# Residue-by-residue notes on a two-helix minibinder for a TY-Chap N-terminal domain-containing protein

The target is the TY-Chap N-terminal domain-containing protein from Serinicoccus.

Target sequence: MDDIAWTRTREELTAEIGALGDDESLLLAEPDPPGAIGRYVQVSRLGDDLLCECVSAAYADLSPEQTAALQRAGWSDPDRQPRGATSENHVFWGRVEDAAASAAMLVAALQALGTGIPDDGWTWQRVR

Starting binder sequence: SEFLKRQLRKMRLQRKILDRDFWLDLRLLNKQFEANGGKNKEKFEKKLEEIIEKYEKKRKDLEEIYKELKEELEEEEKQ

Predicted starting complex, target first:
């Protein structure tokens, strides 16, 4: 179903997630276009939990169709999050023991946004 | 309980997300201002004030929830 490049991206994300320390995040982001913020996904480790995020229309130039595609893929609606959730992004909660499932969700987000395959212009950044 | 302790840890993550979102809003505002050639400083300043007020309110709401959870945990541990 996915081509070789998406499979490699998913495998890289799985490995990077597996290497995250407690309280670390991994950011994967396009370069910023003029006047805007580049589209991105992020995963943060909290003990055995993973908080995955995909940038929303609050911050990046997403169409309503792209927002709908994210939600069909299983990403949350930022306007319908539980009390105490602060992110204005789309989110998905995963488990460290199931890192490949979280990586697949991150790839599904990039595919829904139509970004194409992450390349050398993209940022892969670990943040504590 | 372990449930409340886990909720408190998740709230600490929410604080980090709030700080990141604040910086994202500021970065977006700056990029929009630069793309407009740095014109209309009054509009920029108004939007900046709106962002600051937005995040001050969000931080206050988040800290109140954190306080409620912490008090709940303390009451549970008394039993």
């Amino acid at each position: 179903m996915d081509d070789i490049a998406w499979t490699r991206t998913r495998e890289e994300l799985t490995a990077e997630i597996g290497a995250l320390g407690d309280d670390e995040s991994l950011l994967l982001a396009e370069p910023d276009p003029p006047g805007a913020i580049g589209r991105y996904v992020q995963v943060s480790r909290l003990g055995d939990d993973l908080l995955c995020e995909c940038v929303s229309a609050a911050y990046a130039d997403l169409s309503p169709e792209q927002t709908a595609a994210l939600q069909r893929a299983g990403w949350s609606d930022p306007d319908r999050q539980p009390r105490g959730a602060t992110s204005e992004n789309h989110v998905f909660w995963g488990r460290v023991e199931d890192a490949a499932a979280s990586a697949a969700m991150l790839v599904a987000a990039l595919q829904a946004l139509g970004t194409g395959i992450p390349d050398d212009g993209w940022t892969w950044q670990r943040v504590r | 309980s372990e449930f409340l302790k886990r909720q408190l840890r998740k709230m600490r993550l929410q604080r980090k997300i709030l700080d990141r979102d604040f910086w994202l809003d500021l970065r977006l505002l700056n990029k929009q201002f630069e793309a407009n050639g740095g014109k209309n400083k009054e509009k920029f300043e108004k939007k900046l004030e709106e962002i600051i007020e937005k995040y001050e309110k969000k931080r206050k709401d988040l800290e109140e929830i954190y306080k409620e959870l912490k008090e709940e945990l303390e009451e549970e541990e008394k039993q």

No binding has been measured here; the structures, contacts and effects are all computed.

## Leucine 28 to phenylalanine

Leu28 of the binder lies in helix 1, the first of its two helices, and rests against the target's Ile37. The mutation replaces a branched aliphatic side chain with a larger aromatic one. The modelled interface deteriorates, and leucine stays in the working design. Phe28 still touches Ile37 and adds Ala36, while binder Lys58 gains a hydrogen bond to the backbone of target Thr86. These contacts do not explain the loss; a flat ring may simply suit this spot less well than leucine.

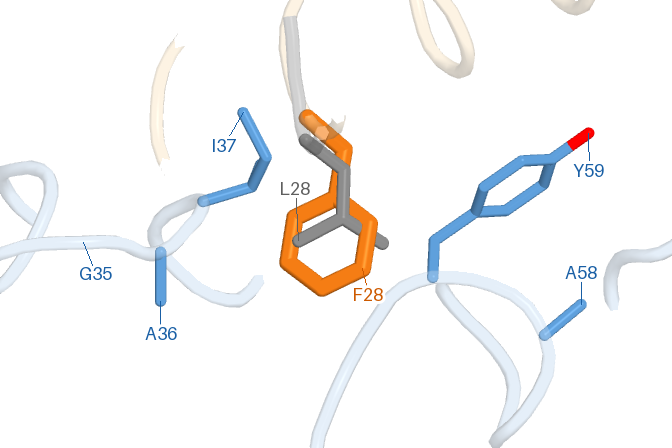
Leucine 28 to phenylalanine, with the old side chain in gray, the new one in orange and target residues Gly35, Ala36, Ile37, Ala58 and Tyr59 in blue. Each close-up shows one of several predicted models, with close polar atoms joined by dashes; the text follows the consensus of the predictions, so the two can differ.

## Lysine 31 to alanine

Lys31, near the end of helix 1, forms a salt bridge with the target's Asp32 and lies along Gly35 and Ala36. Alanine removes both the charge and most of the side chain. By the score, the mutant is on a par with the working design, which keeps its lysine. Only a contact with Gly35 remains. The salt bridge to Asp32 therefore seems to contribute little to the predicted binding.

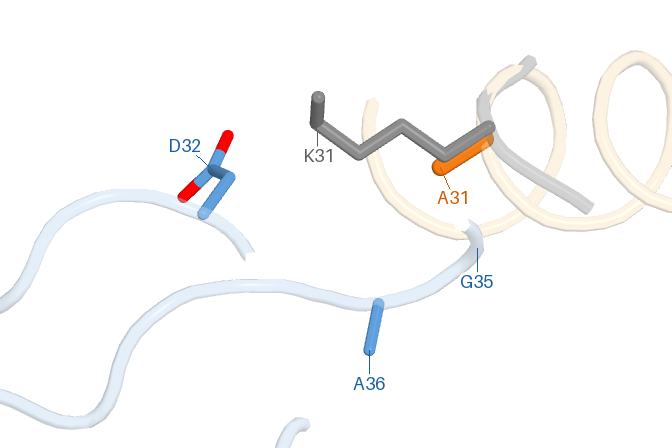
Lysine 31 to alanine, beside target residues Asp32, Gly35 and Ala36.

## Lysine 31 to methionine

The same lysine, with its salt bridge to target Asp32 and its contacts to Gly35 and Ala36, now becomes methionine, which is long but uncharged. The predicted interaction is essentially unchanged, and the mutation is not carried forward. Met31 keeps Gly35 and Ala36 but gives up Asp32. Elsewhere, binder Arg6 loses its salt bridge with Asp49, and Arg27 and Leu28 lose contact with Ile37. Once more, the charge at position 31 appears dispensable in the model.

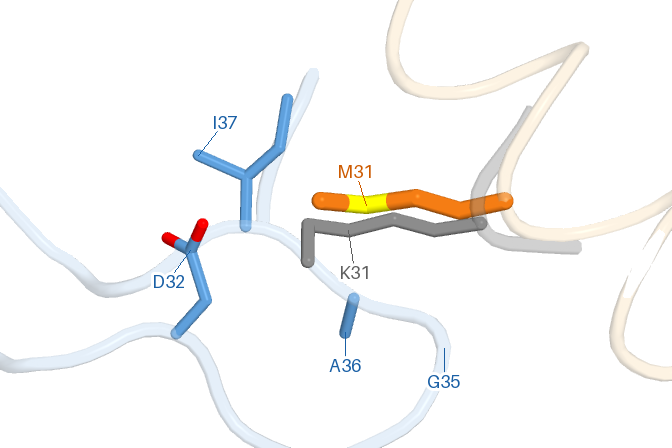
Lysine 31 to methionine, with target residues Asp32, Gly35, Ala36 and Ile37.

## Leucine 28 to histidine

Leu28, still set against target Ile37, is exchanged for histidine, a ring that is also polar. The mutant is inferior by the score, so leucine is retained. His28 continues to touch Ile37, and Lys58 gains a hydrogen bond to the backbone of Thr86 as well as contact with Glu88. As with phenylalanine, the contact list does not account for the predicted loss. A ring, polar or not, may be a poorer match than leucine here.

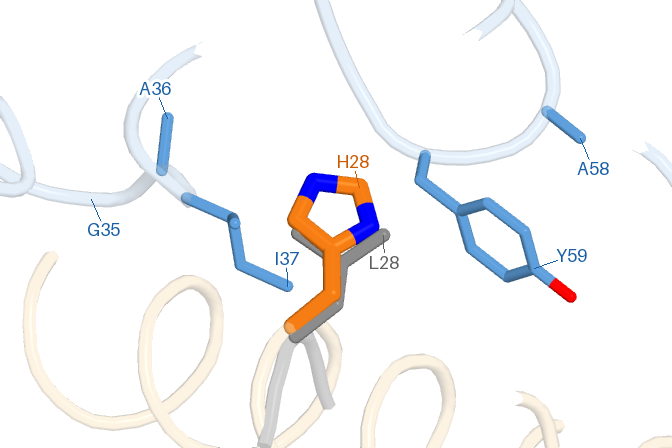
Leucine 28 to histidine, near target residues Gly35, Ala36, Ile37, Ala58 and Tyr59.

## Lysine 16 to alanine

Lys16 sits midway along helix 1, where its side chain hydrogen-bonds to the backbone of the target's Asp23. Alanine can make no such bond. The modelled interaction gets weaker, and the working design keeps lysine. Ala16 has no lasting contact with the target. The likely reason is the lost hydrogen bond, perhaps along with the loss of a positive charge near an acidic residue.

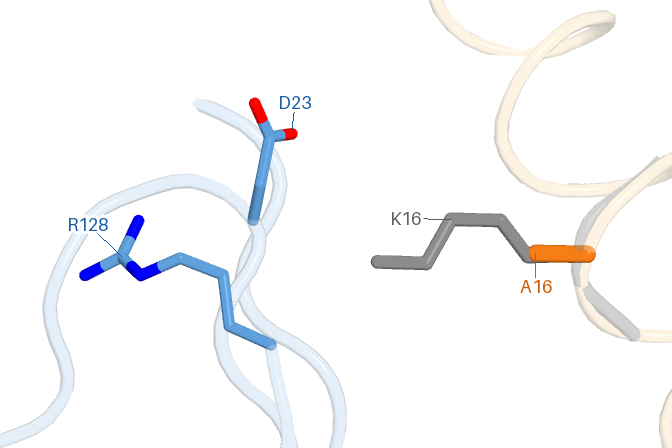
Lysine 16 to alanine, with target residues Asp23 and Arg128.

## Isoleucine 65 to valine

Ile65 belongs to helix 2 and lies against the target's Arg83. Valine is also branched and nonpolar, but one carbon shorter. The score barely distinguishes the mutant from the working design, and isoleucine stays for now. Val65 still meets Arg83. Around it, Arg6 touches Asp49, Lys58 gains a hydrogen bond to the backbone of Thr86 and contact with Glu88, and Gln14 loses Ala85. The similarity of the two side chains probably explains the small effect.

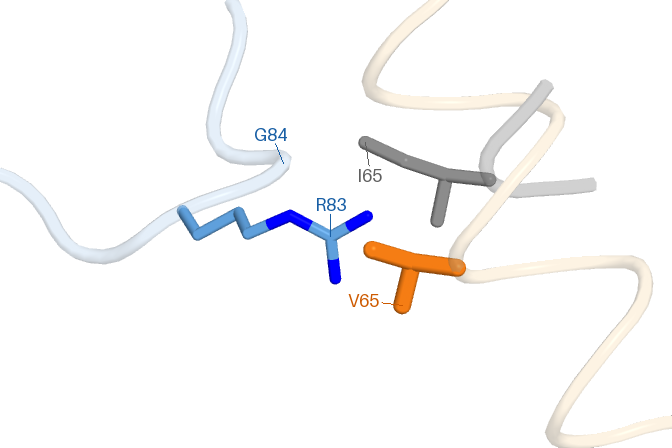
Isoleucine 65 to valine, beside target residues Arg83 and Gly84.

## Glutamine 14 to glutamate, with isoleucine 65 to threonine

Gln14, in helix 1, touches target Ala85 and hydrogen-bonds to Thr86 through both its side chain and its own backbone. Ile65, in helix 2, rests on Arg83. This mutant makes the first residue acidic and the second smaller and more polar. No clear predicted gain or loss follows, and neither mutation is kept. Glu14 preserves every listed contact of glutamine, Thr65 still reaches Arg83, and Lys58 gains a hydrogen bond to the backbone of Thr86. The preserved contacts fit the flat result, though the pair cannot show what each mutation does alone.

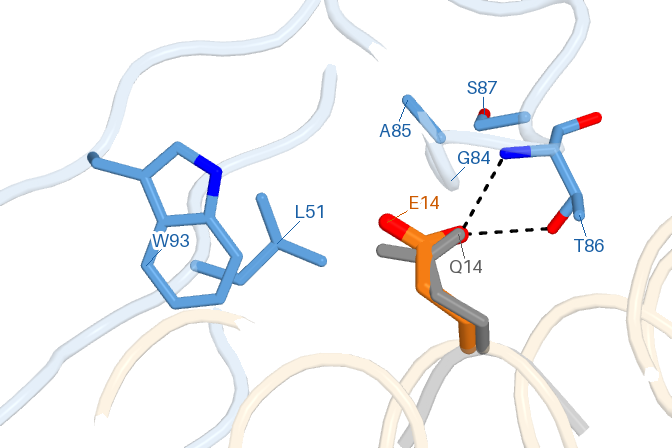
Glutamine 14 to glutamate, with target residues Leu51, Gly84, Ala85, Thr86, Ser87 and Trp93.

## Lysine 31 to arginine

Position 31 returns, with lysine still bridging to target Asp32 and lying on Gly35 and Ala36. Arginine retains the positive charge on a bulkier side chain. The modelled interface scores about the same, and lysine remains. Arg31 reproduces the salt bridge and all three contacts. With charge and contacts alike preserved, a neutral result is unsurprising.

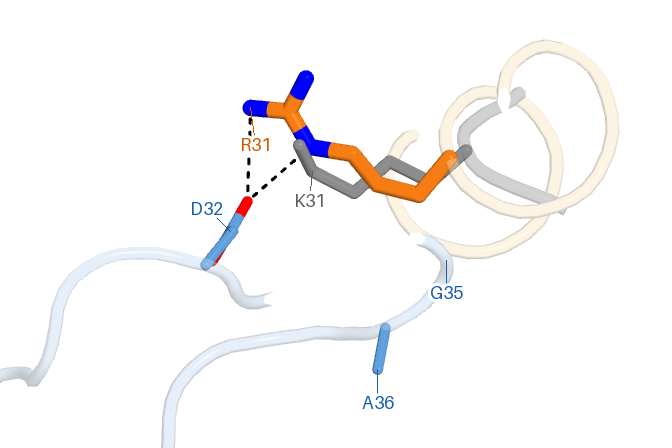
Lysine 31 to arginine, near target residues Asp32, Gly35 and Ala36.

## Lysine 31 to asparagine

Here Lys31, with its Asp32 salt bridge and its contacts to Gly35 and Ala36, gives way to asparagine, which is short, polar and neutral. The modelled interface improves, and asparagine 31 enters the working design. Its side chain hydrogen-bonds to Asp32 and to the backbone of Ala36 while still touching Gly35; neighboring Gln32 also comes to rest on Gly35. A compact side chain able to hydrogen-bond may suit this polar loop better than a long charged one or a purely nonpolar one.

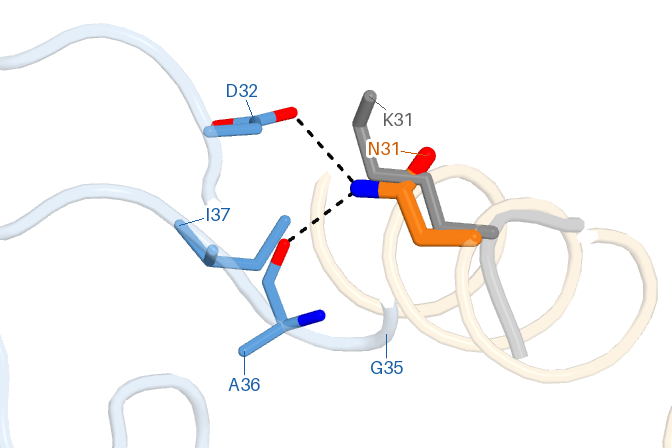
Lysine 31 to asparagine, with target residues Asp32, Gly35, Ala36 and Ile37.

## Methionine 11 to phenylalanine, with glutamine 32 to phenylalanine

Both residues are in helix 1: Met11 lies against target Gly84, and Gln32 against Gly35. Each becomes a bulky aromatic. The double mutant shows a predicted loss, and the working design is unchanged. Phe11 keeps its contact with Gly84, whereas Phe32 only grazes Gly35. The weakened contact at position 32 may contribute, but the two mutations are not separated, so neither can be singled out.

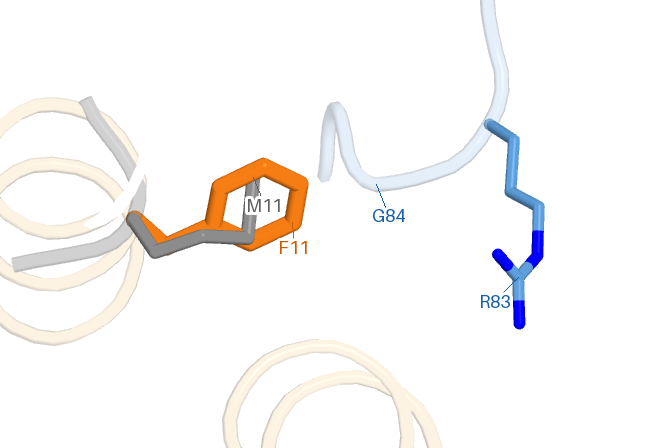
Methionine 11 to phenylalanine, beside target residues Arg83 and Gly84.

## Arginine 6 to methionine

Arg6, early in helix 1, pairs with the target's Asp49 but also lies close to Arg95, which carries the same charge. Methionine removes both the attraction and the repulsion. The predicted strength hardly moves, and arginine is retained. Met6 makes no durable contact of its own; Ile17 loses Leu51 and Gln32 loses Gly35. A favorable and an unfavorable charge effect may roughly cancel here.

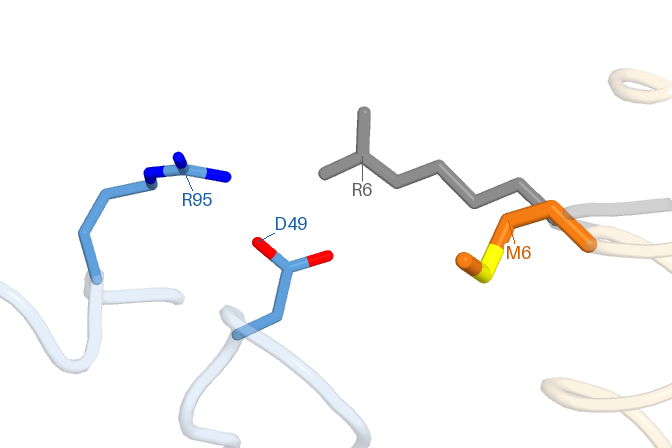
Arginine 6 to methionine, with target residues Asp49 and Arg95.

## Glutamine 14 to serine

Gln14 uses its side chain and its backbone to hydrogen-bond with target Thr86, and it also touches Ala85. Serine is polar too, but much shorter. The mutant is inferior by the score, and glutamine stays. Only the hydrogen bond from the residue's own backbone to Thr86 survives, and Lys10 loses contact with Leu46. Serine is probably too short to replace glutamine's side-chain contacts, which the longer glutamate had preserved.

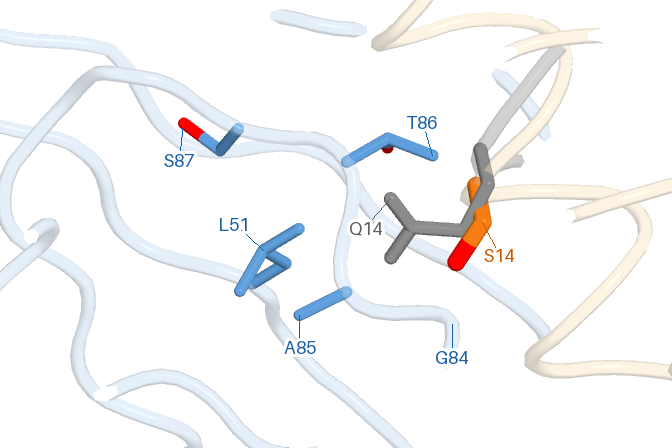
Glutamine 14 to serine, near target residues Leu51, Gly84, Ala85, Thr86 and Ser87.

## Arginine 20 to lysine

Arg20, in the middle of helix 1, forms a salt bridge with the target's Glu53 and a hydrogen bond with Gln42. Lysine keeps the charge on a slimmer side chain. The modelled interaction gets stronger, and lysine 20 is carried forward. It holds the Glu53 salt bridge and hydrogen-bonds to Tyr40 instead of Gln42. Farther along, Arg9 gains a salt bridge with Asp49 but comes near Arg95, and Arg12 meets Leu46; Lys10 loses Leu46, Gln14 its backbone hydrogen bond to Thr86, and Ile17 its contact with Ser87. Retained charge fits the result, but why lysine surpasses arginine is not clear from these contacts.

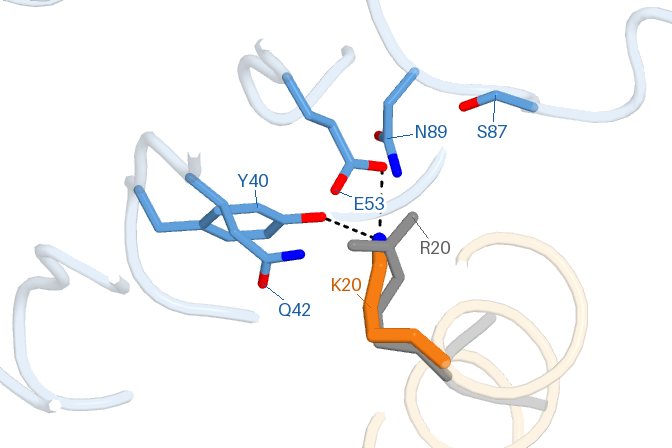
Arginine 20 to lysine, with target residues Tyr40, Gln42, Glu53, Ser87 and Asn89.

## Aspartate 61 to valine, with isoleucine 65 to valine

These positions are one turn apart in helix 2. Asp61 has no settled contact with the target, while Ile65 lies on Arg83. Both become valine. The double mutant is superior by the score, and both mutations join the working design. Val61 lightly brushes Arg83 and Gly84, and Val65 keeps Arg83. Gln14 regains its backbone hydrogen bond to Thr86, and Lys54 and Lys58 settle against Glu88. Valine 65 alone was neutral in an earlier background, so valine 61 may matter more, but it was not tested by itself.

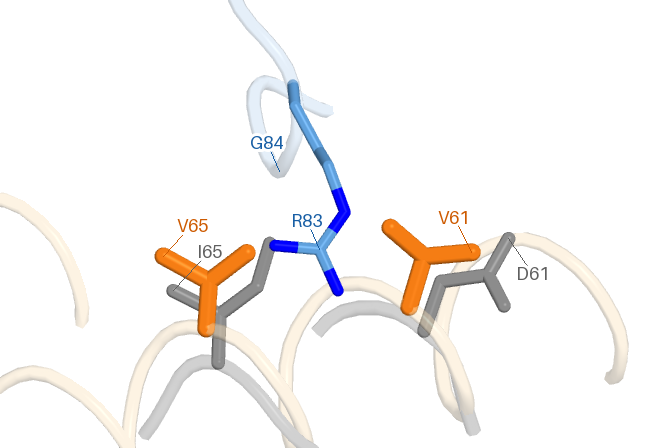
Aspartate 61 to valine and isoleucine 65 to valine, beside target residues Arg83 and Gly84.

## Glutamine 32 to serine, with glutamate 68 to tryptophan

Gln32, at the end of helix 1, touches target Gly35; Glu68, in helix 2, forms a salt bridge with Arg83. The first is shortened and the second becomes a large, uncharged aromatic. The modelled interface deteriorates, and neither mutation is kept. Ser32 scarcely reaches Gly35, and Trp68 finds no stable partner. Tyr55 gains a hydrogen bond to Tyr59, but Lys54 and Lys58 lose their contacts against Glu88. Losing the Arg83 salt bridge is a plausible cause, though the mutations are not separated.

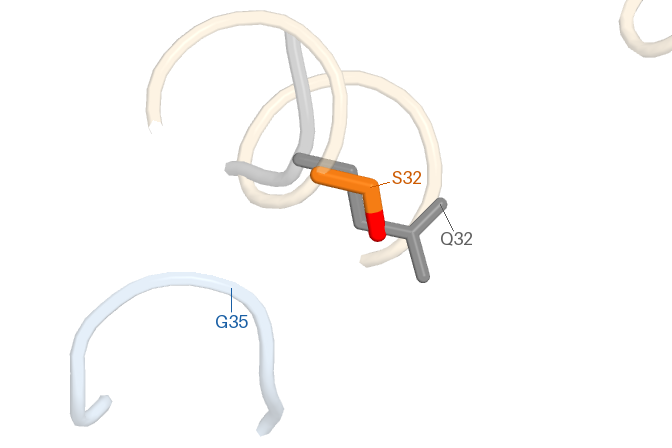
Glutamine 32 to serine, with target residue Gly35.

## Lysine 10 to leucine, with lysine 16 to glutamate

Lys10 lies against the target's Trp93, and Lys16 forms a salt bridge with Asp23 as well as a hydrogen bond to its backbone. One lysine becomes nonpolar, the other acidic. A predicted loss results, and both lysines stay. Leu10 touches Trp93 and Asp49, but Glu16 now places a negative charge near Asp23. Arg9 loses its salt bridge with Asp49, while Gln14 regains side-chain hydrogen bonds to Thr86. Repulsion at position 16 is the likeliest contributor, in keeping with the loss seen with alanine there; leucine 10 remains unjudged.

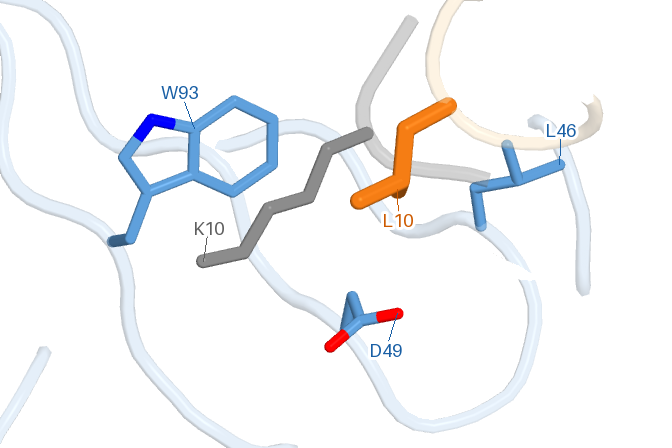
Lysine 10 to leucine, near target residues Leu46, Asp49 and Trp93.

## Lysine 10 to alanine, with leucine 28 to phenylalanine

Lys10 still rests on target Trp93, and Leu28 now touches Ala36, Ile37 and Tyr59. The mutant shortens the first and puts an aromatic ring at the second. It is inferior by the score, and the working design stands. Both new residues keep the listed contacts of the old ones, but Arg6 loses contact with Asp49, Gln14 its backbone hydrogen bond to Thr86, and Lys54 its contact with Glu88. Phenylalanine 28 also scored worse alone, so it may account for part of the loss; the share of alanine 10 is unknown.

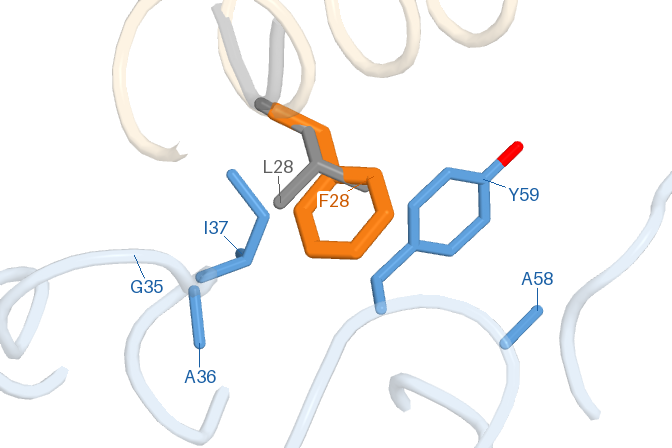
Leucine 28 to phenylalanine, with target residues Gly35, Ala36, Ile37, Ala58 and Tyr59.

## The overall best design

The best design carries lysine 31 to asparagine, arginine 20 to lysine, aspartate 61 to valine and isoleucine 65 to valine. Its predicted interaction is far stronger than that of the starting design, and its modelled interface is confident.

Final binder sequence: SEFLKRQLRKMRLQRKILDKDFWLDLRLLNNQFEANGGKNKEKFEKKLEEIIEKYEKKRKVLEEVYKELKEELEEEEKQ

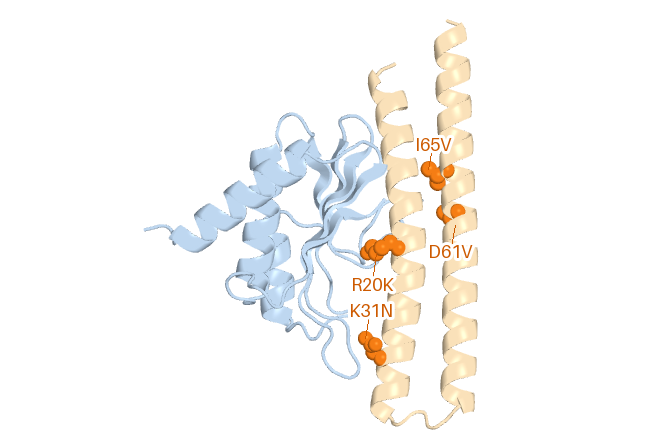
The whole final complex, with the target in pale blue, the binder in pale orange and the side chains that differ from the start as orange spheres.

## What this target wants from a binder

The predictions favor a helix 1 that places nonpolar side chains in the middle of the interface and charged or polar ones around them. Leu13 and Ile17 meet the target's Leu51, and Leu24 and Leu28 meet Ile37. Of these, only position 28 was varied: leucine scored better than phenylalanine or histidine, so rings are best avoided there.

Charge should complement the target. Position 16 favors lysine near Asp23; alanine lowers the score, and glutamate did so alongside another mutation. Position 20 favors lysine over arginine, facing Glu53. At position 6, arginine and methionine score alike, so pairing with Asp49 near Arg95 brings no clear benefit. In helix 2, Lys54 and Lys58 face Glu88, and Glu64 and Glu68 face Arg83; replacing Glu68 with tryptophan was unfavorable only in combination.

Position 14 needs a side chain long enough to reach Thr86: glutamine serves, glutamate appears tolerated, and serine is too short. Position 31 favors asparagine beside Asp32 and Ala36, whereas lysine, arginine, methionine and alanine score about equally. Valines at 61 and 65 are favored as a pair. Bulky aromatics at 11 and 32 did poorly together, and changes at Lys10 were tried only in unfavorable pairs, so those positions call for caution rather than a firm rule.